The target is a lipocalin-like domain-containing protein from Streptomyces pathocidini, possibly a single domain of it.

Target sequence: MMVLSAAQLVGTWTLETVTVTRPGSTITLRNPDVSGMLCYSPDHHLLAMIRLSKAPPAAGSFPLPEFIAYAGCAAISGDQIECRVQIGSDRALVGSVQTRMAVLRDHQLHLSTSYMESEAVLTWRKAAS

Starting nanobody (VHH), numbered sequentially along the chain: EVQLVESGGGLVQPGGSLRLSCAASGRTDSIGQVGWFRQAPGKGRELVASISWSGDSTYYPDSVEGRFTISRDNAKRMVYLQMNSLRAEDTAVYYCAARDYSNPFGEVDYWGQGTQVTVSS

Predicted structure:
Amino acid sequence: MMVLSAAQLVGTWTLETVTVTRPGSTITLRNPDVSGMLCYSPDHHLLAMIRLSKAPPAAGSFPLPEFIAYAGCAAISGDQIECRVQIGSDRALVGSVQTRMAVLRDHQLHLSTSYMESEAVLTWRKAAS
Amino acid sequence: EVQLVESGGGLVQPGGSLRLSCAASGRTDSIGQVGWFRQAPGKGRELVASISWSGDSTYYPDSVEGRFTISRDNAKRMVYLQMNSLRAEDTAVYYCAARDYSNPFGEVDYWGQGTQVTVSS
Repeated sequence: MMVLSAAQLVGTWTLETVTVTRPGSTITLRNPDVSGMLCYSPDHHLLAMIRLSKAPPAAGSFPLPEFIAYAGCAAISGDQIECRVQIGSDRALVGSVQTRMAVLRDHQLHLSTSYMESEAVLTWRKAAS
Repeated sequence: EVQLVESGGGLVQPGGSLRLSCAASGRTDSIGQVGWFRQAPGKGRELVASISWSGDSTYYPDSVEGRFTISRDNAKRMVYLQMNSLRAEDTAVYYCAARDYSNPFGEVDYWGQGTQVTVSS
């Protein structure tokens, strides 16, 4: 078991894949259908921007959002990253706490979240120096 | 909580037109996206049109693109679906639906009761 540290998170990460699992549907998107950047600063701020290509919605669902962005102060607690959002692409984001379960493996950061019966896993890779 | 009430369904001949209306009430300021789904007997609910609350983004599946148009009037809390060039396969119960803006995954947070549309000679 690996405990994620702030030092390991510091830097710039680029998005490789997004997997969204909804009732009756699993969609995995990768370049060029996704793009994103995530930055974590030494002073514990996180910035994330994610663009998804439009995809057919699952039965009984709306299409996934095509753009998500937020920034704020972030802290690591065990295997979780918690970001207190100060600015966001959607007004529901501002003032919220965005929590992601985090697994770092082979220079890939796997961040996951859930809502109701849906889950998303985003796979990030550290940007080349 | 948001409540959605559809109206405007009915019987129409192939090639005809019909306009559905959806009245929204309650905490409508929390809505991020609204749309119309349809369900034919024995089938699941299929999205046929959606529009963001701002009106900047719309989606239509290929089966209705060019024939159906979604619009909204936020001041009146109304959402409309204009259906043109109707075909027998458009026969279904049509549901107004909404997604709260706190929902990042596209699941439907609020459903209307549905209104029947029948396209038949």

All structures and outcomes here are computational predictions, and none comes from an assay.

Ser54Asp/Arg99Lys/Pro104Phe outperforms the starting binder in silico and becomes the reference. In CDR2, Asp54 forms a salt bridge with target Arg91, where serine had no steady contact. In CDR3, Lys99 still rests against target Phe62, while position 104 trades target Tyr115 for Asp90 and Leu93. Charge pairing and a larger nonpolar surface may both contribute.

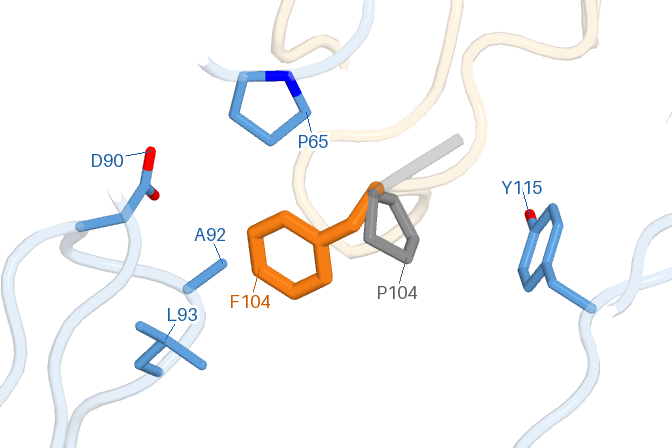
Pro104Phe, with the old side chain in gray, the new one in orange, and target residues including Asp90, Leu93 and Tyr115 in blue. Throughout, dashed lines are the polar contacts of just the one model drawn; the text follows the consensus of the predictions, so the two can differ.

Gly35Ile/Ala97Ser/Asp100Ser underperforms the reference by a wide margin in silico. The model cannot place this variant reliably. In the reference, Gly35 (CDR1) and Ala97 (CDR3) lie by target Phe62, and Asp100 (CDR3) grazes target Tyr115. Added bulk or polarity may disturb the space that receives the Phe62 ring.

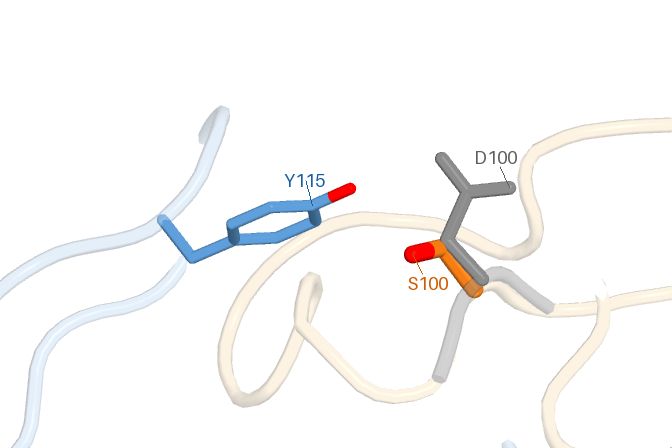
Asp100Ser near target Tyr115, with the variant laid onto the earlier design's pose.

Ser52Arg/Asn103Ile/Asp109Glu outperforms the reference in silico and replaces it. Arg52 in CDR2 adds a salt bridge to target Asp90, although binder Asp54 now only packs against target Arg91. In CDR3, Ile103 reaches target Ile68 and Leu93, a good match for an aliphatic side chain, whereas asparagine lay against Tyr115. The longer Glu109 keeps its hydrogen bond to target Tyr115 and also packs against it. Binder Tyr101 gains a hydrogen bond to target Asp90. No single mutation can be credited.

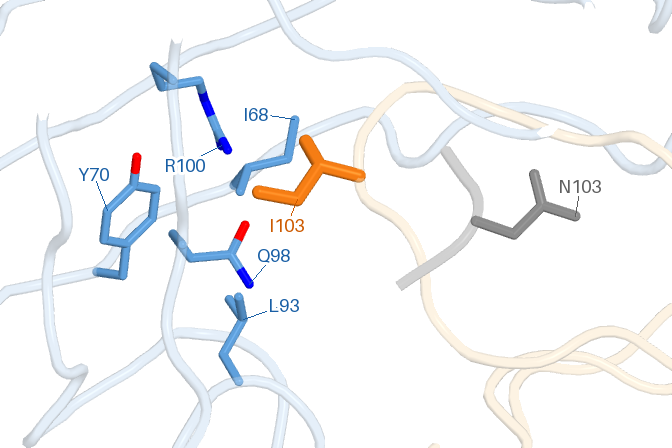
Asn103Ile among target Ile68, Tyr70 and Leu93, with the old binder laid onto the new pose.

With Gly35Tyr/Tyr59Phe/Lys99Pro, the binder underperforms severely in silico. No dependable complex is predicted. Position 35 again gains bulk beside target Phe62, and proline, which restricts the backbone, replaces a lysine lying against that ring. CDR2 position 59, which covered target Lys54, Pro57 and Pro63, loses only a hydroxyl. Crowding around Phe62 is a plausible cause.

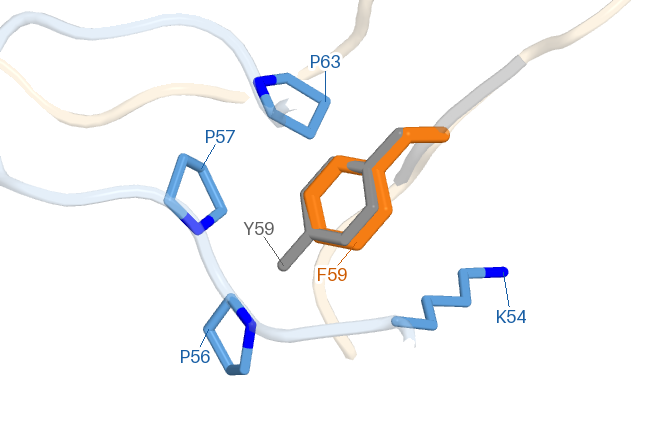
Tyr59Phe by target Lys54, Pro57 and Pro63, with the variant laid onto the earlier design's pose.

The CDR1 mutation Gln33Glu underperforms in silico. Glutamate still touches target Phe62 but loses the hydrogen bond to the backbone of target Pro63, whose carbonyl needs a donor such as the glutamine amide. Binder Tyr101 also loses target Asp90, so the cost may not be purely local.

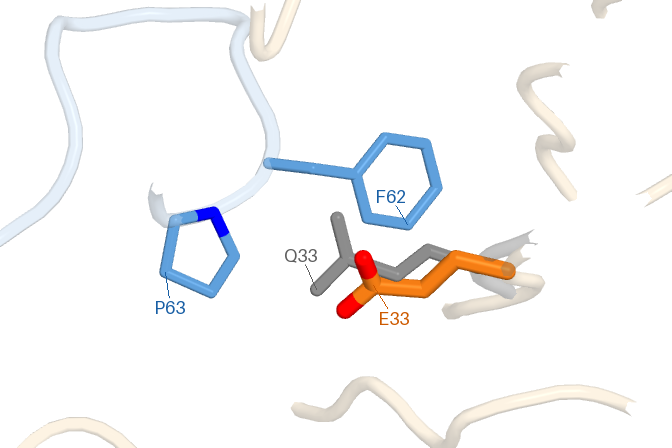
Gln33Glu beside target Phe62 and Pro63.

Ser50Thr/Ala97Glu/Ile103Phe heavily underperforms the reference in silico. Its placement on the target is unresolved. Ser50 (CDR2) and Ala97 border target Phe62, and Ile103 fits against target Ile68 and Leu93. Each replacement is larger and one is charged, so overfilling or charge burial may be responsible.

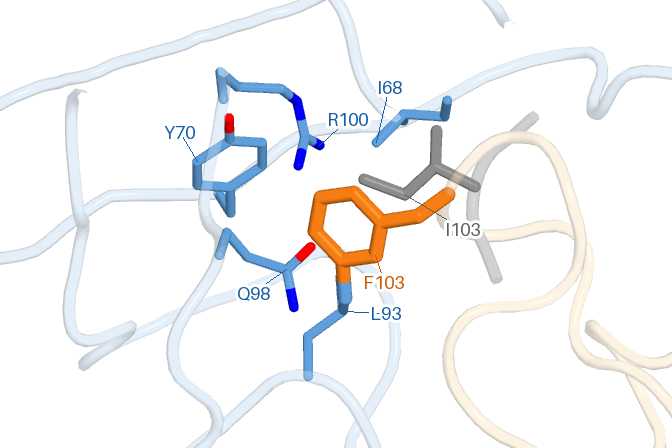
Ile103Phe with target Ile68, Tyr70 and Leu93.

Gln33Arg/Lys99Ala/Glu107Ala also underperforms in silico. Arg33 and Ala99 both stay in contact with target Phe62, but position 33 loses its hydrogen bond to the target Pro63 backbone. In CDR3, Glu107 lay against target Arg22, whereas alanine only brushes Ser118. Losing these polar partners may account for the decline.

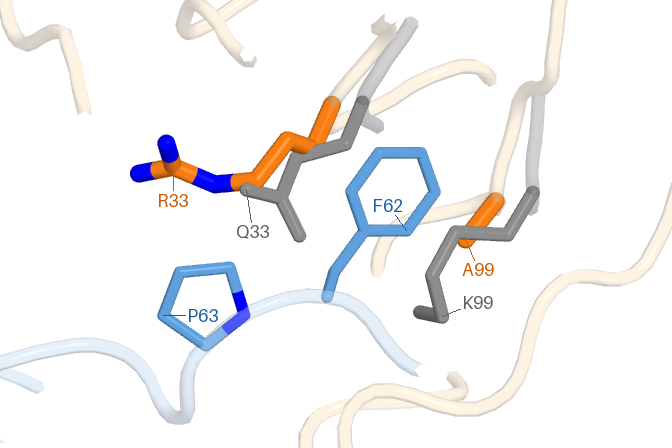
Gln33Arg and Lys99Ala near target Phe62 and Pro63.

Ala98Glu, at the base of CDR3, is about level with the reference in silico and is not kept. Both side chains have only marginal contact with target Phe62, which probably explains the tolerance. Binder framework residues Arg45 and Trp111 gain contact with target Gly60 without evident benefit.

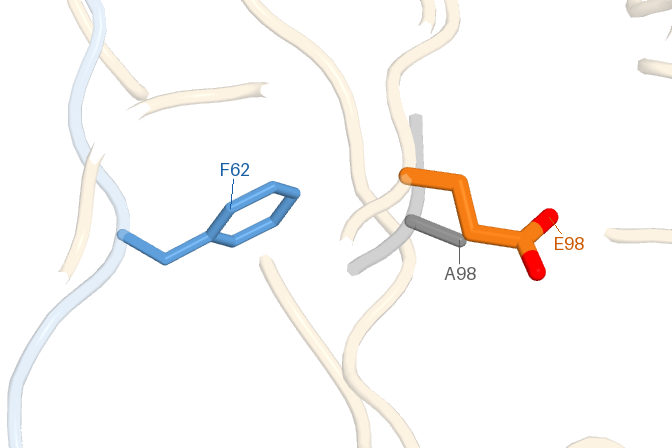
Ala98Glu near target Phe62.

The CDR3 variant Ala98Val/Phe104His/Phe105Ser underperforms in silico. Val98 remains peripheral. In the reference, Phe104 has by now settled against target Ile50, Ala120 and Leu122, while Phe105 spreads over target residues 113–115 and 118–120. His104 reaches only Thr113 and Ala120, and Ser105 is left with Tyr115 and a hydrogen bond to Ser118. The smaller, more polar pair probably covers these strands too poorly.

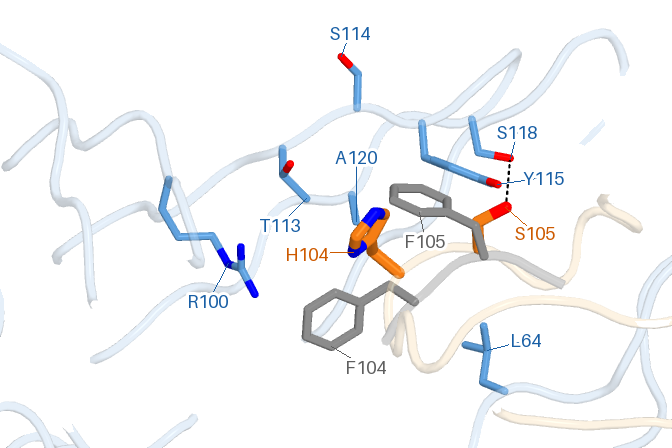
Phe104His and Phe105Ser with target Thr113, Tyr115, Ser118 and Ala120.

Asp100Asn, in CDR3, outperforms the reference in silico and is carried forward. Aspartate had no steady contact, while asparagine hydrogen-bonds to target Tyr115. The neutral amide can donate as well as accept, which may suit the phenol's surroundings better. The gain comes even though binder Gln33 loses its bond to target Pro63, suggesting that this bond is dispensable.

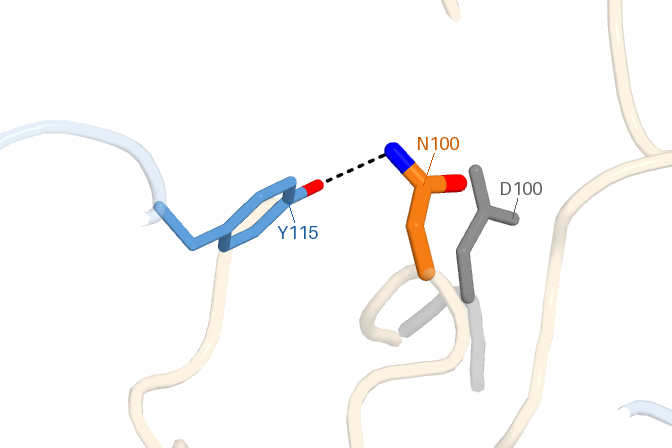
Asp100Asn beside target Tyr115.

For Phe104Ile/Phe105Gln/Val108Thr, the result is marked underperformance in silico. CDR3 rearranges: Ile104 leaves target Ile50 and Leu122 for much of the surface Phe105 covered, and Gln105 shifts toward target Ser61 and Leu64. Thr108 retains contact with target Gly60 and Phe62. Binder Gly106 loses its backbone hydrogen bond to target Phe62, and binder Glu107 leaves target Arg22 to approach the like-charged Glu117. The paired rings may help hold the loop in register.

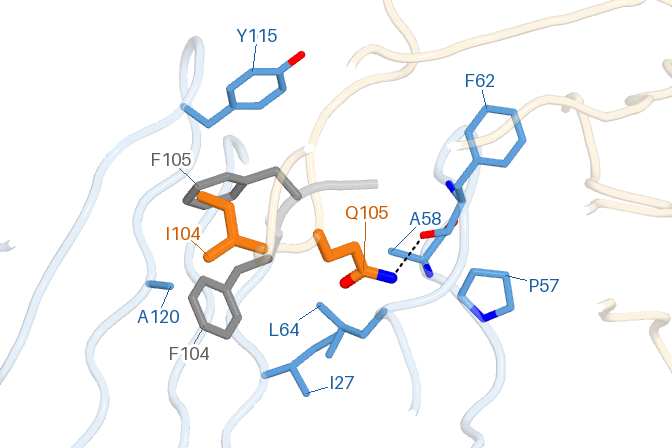
Phe105Gln and Phe104Ile with target Phe62, Leu64, Tyr115 and Ala120.

Phe105Glu underperforms the reference in silico. Glutamate forms a salt bridge with target Arg22 and a hydrogen bond to Ser118, and still touches Tyr115. However, it gives up the ring's broad contact with target Val20, Thr113, Ser114, Glu119 and Ala120, and binder Phe104 slips off target Ile50. This lone mutation suggests that aromatic coverage is worth more here than the new polar bonds.

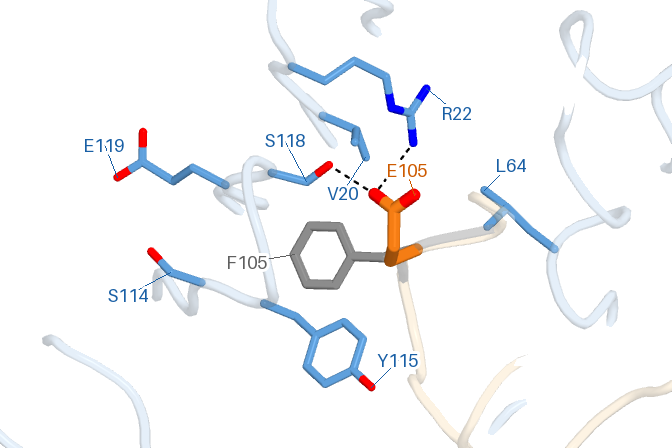
Phe105Glu among target Val20, Arg22, Tyr115 and Ser118.

Arg52Val/Tyr101Asn/Phe105Gly likewise underperforms in silico. Val52 cannot form the salt bridge to target Asp90. In CDR3, Asn101 hydrogen-bonds to the target Ala92 backbone but loses the tyrosine's contacts with Asp90 and Leu93. Gly105, lacking a side chain, leaves the target's strands largely uncovered. Any of these losses could contribute.

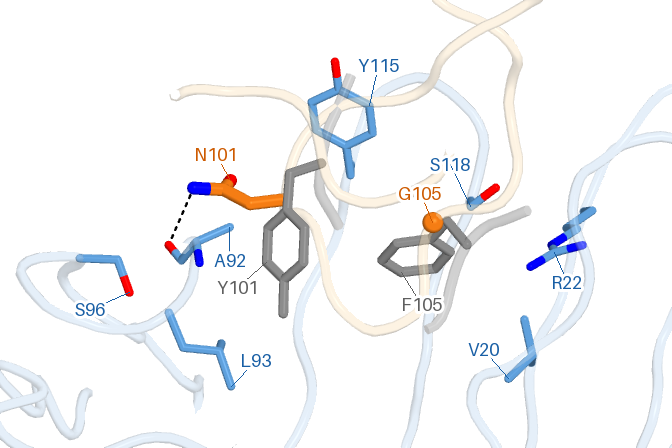
Phe105Gly and Tyr101Asn with target Arg22, Ala92, Leu93 and Tyr115.

In silico, Phe105Glu/Gly106Ile/Glu107Lys underperforms the reference. Glu105 again holds only part of the ring's footprint, at target Tyr115 and Ser118. Ile106 keeps the backbone hydrogen bond to target Phe62 and adds packing on Ser61, Phe62 and Leu64. Lys107 abandons the glutamate's salt bridge to target Arg22, as expected from a charge reversal. The added packing apparently does not offset these losses.

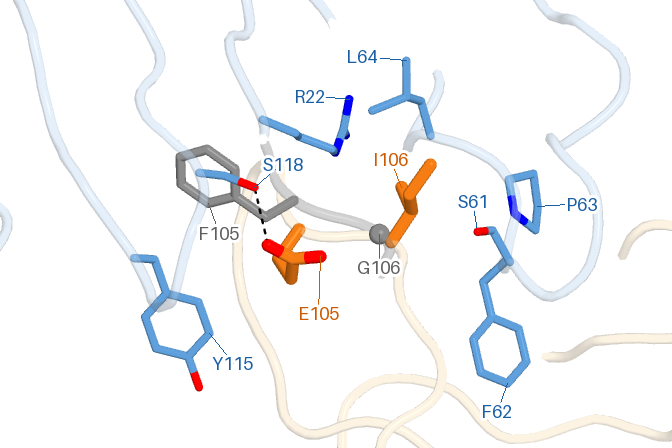
Phe105Glu and Gly106Ile with target Arg22, Phe62, Leu64 and Tyr115.

Ala97Gly/Ile103Tyr/Phe105Leu underperforms sharply in silico. Position 97 remains at the fringe of target Phe62. Tyr103 loses target Ile68 and Leu93 and finds no lasting partner, while Leu105 retains only target Tyr115, Ser118 and Glu119. Hydrophobicity alone may not be enough at 105, and both variants with a ring at 103 fare poorly, though each carries other mutations.

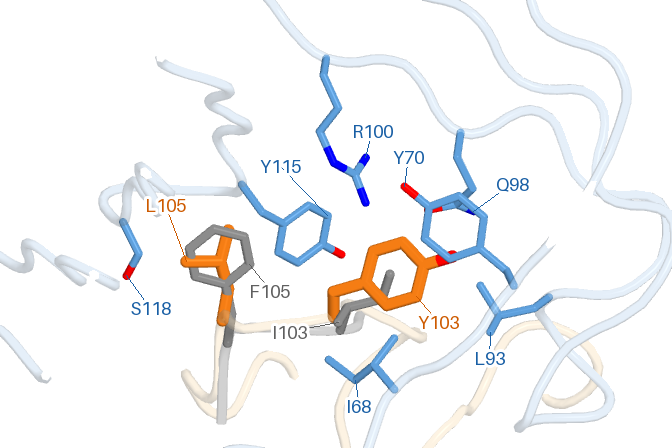
Phe105Leu and Ile103Tyr with target Ile68, Leu93, Tyr115 and Ser118.

Asp29Ser leaves performance essentially unchanged in silico, and the reference stands. Neither residue at this CDR1 position makes sustained contact with the target, so its charge seems to matter little.

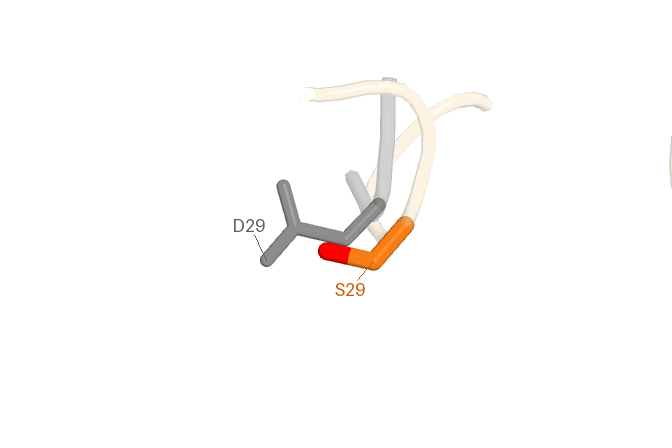
Asp29Ser, with no target residue close enough to be drawn.

Tyr59Ile/Ala98Thr/Phe105Glu underperforms by a large margin in silico. Ile59 keeps target Pro63 but loses Lys54 and Pro57, which the flat tyrosine ring spanned. Thr98 stays peripheral, and Glu105 touches only target Tyr115 and Ser118. The drop exceeds that of Phe105Glu alone, pointing tentatively to position 59, since position 98 tolerated glutamate.

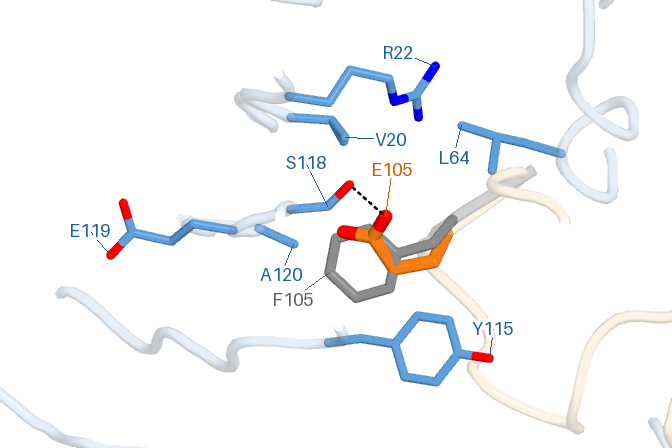
Phe105Glu with target Arg22, Tyr115 and Ser118.

Asp54Leu/Glu107Tyr/Glu109Phe strongly underperforms the reference in silico. Leu54 largely withdraws from target Arg91. Tyr107 packs on target Arg22 and hydrogen-bonds to Ser118 but forfeits the salt bridge, and Phe109 touches target Tyr115 without the former hydrogen bond. Binder Tyr101 also loses its bond to target Asp90. These sites appear to prefer acidic groups to hydrophobic bulk, although the mutations are not separated.

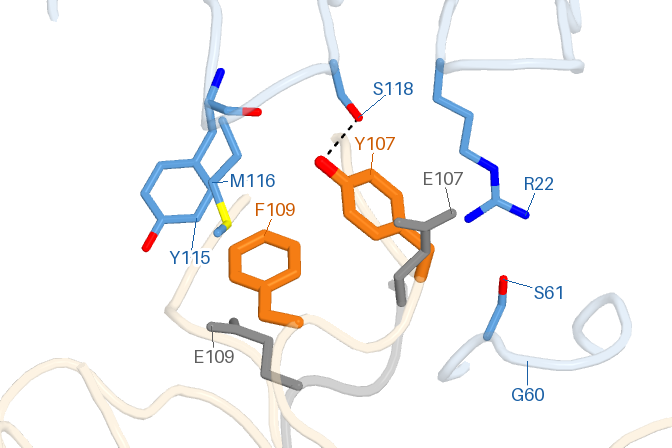
Glu107Tyr and Glu109Phe with target Arg22, Tyr115 and Ser118.

The best design carries Ser52Arg/Ser54Asp/Arg99Lys/Asp100Asn/Asn103Ile/Pro104Phe/Asp109Glu. It far outperforms the starting binder in silico, and its interface is predicted with confidence.

Final sequence: EVQLVESGGGLVQPGGSLRLSCAASGRTDSIGQVGWFRQAPGKGRELVASIRWDGDSTYYPDSVEGRFTISRDNAKRMVYLQMNSLRAEDTAVYYCAAKNYSIFFGEVEYWGQGTQVTVSS

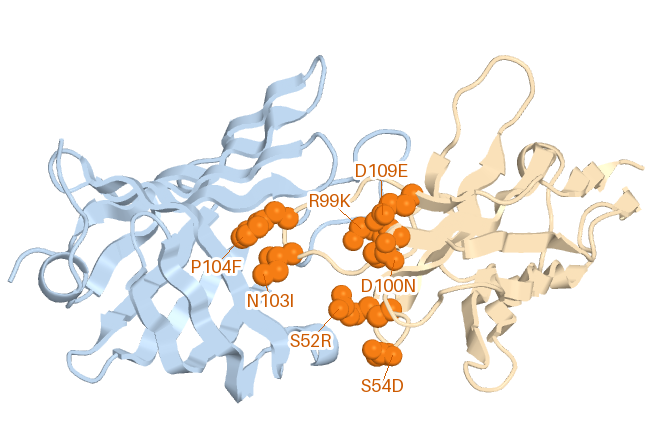
The final complex, with the target in pale blue, the binder in pale orange, and side chains that differ from the start as orange spheres.

The predictions favor a binder that encloses target Phe62 and lays a hydrophobic CDR3 across the target's strands. Binder Gln33, Phe37, Leu47, Ser50, Lys99 and Val108 surround Phe62, with small Gly35 and Ala97 nearby. Binder Gly106 and Val108 make backbone hydrogen bonds to this target loop, and Tyr59 covers its Pro57 and Pro63. In CDR3, the favored side chains are aliphatic Ile103 against target Ile68 and Leu93, aromatic Phe104 against Ile50, Ala120 and Leu122, and, best supported, Phe105 across Val20 and the strands around Tyr115.

Around this core, the predictions favor matched polar groups: binder Arg52 and Tyr101 for target Asp90, Asp54 near target Arg91, Glu107 for target Arg22, and Asn100 and Glu109 for target Tyr115. Binder positions 29 and 98 each tolerate the single mutation tried. The predictions disfavor glutamate at 33 and every replacement tried for Phe105. On the less direct evidence of combined mutations, they also disfavor bulk at 35, changes at 97, a ring at 103, loss of the ring at 59 or 104, and removal of the acidic groups at 54, 107 and 109.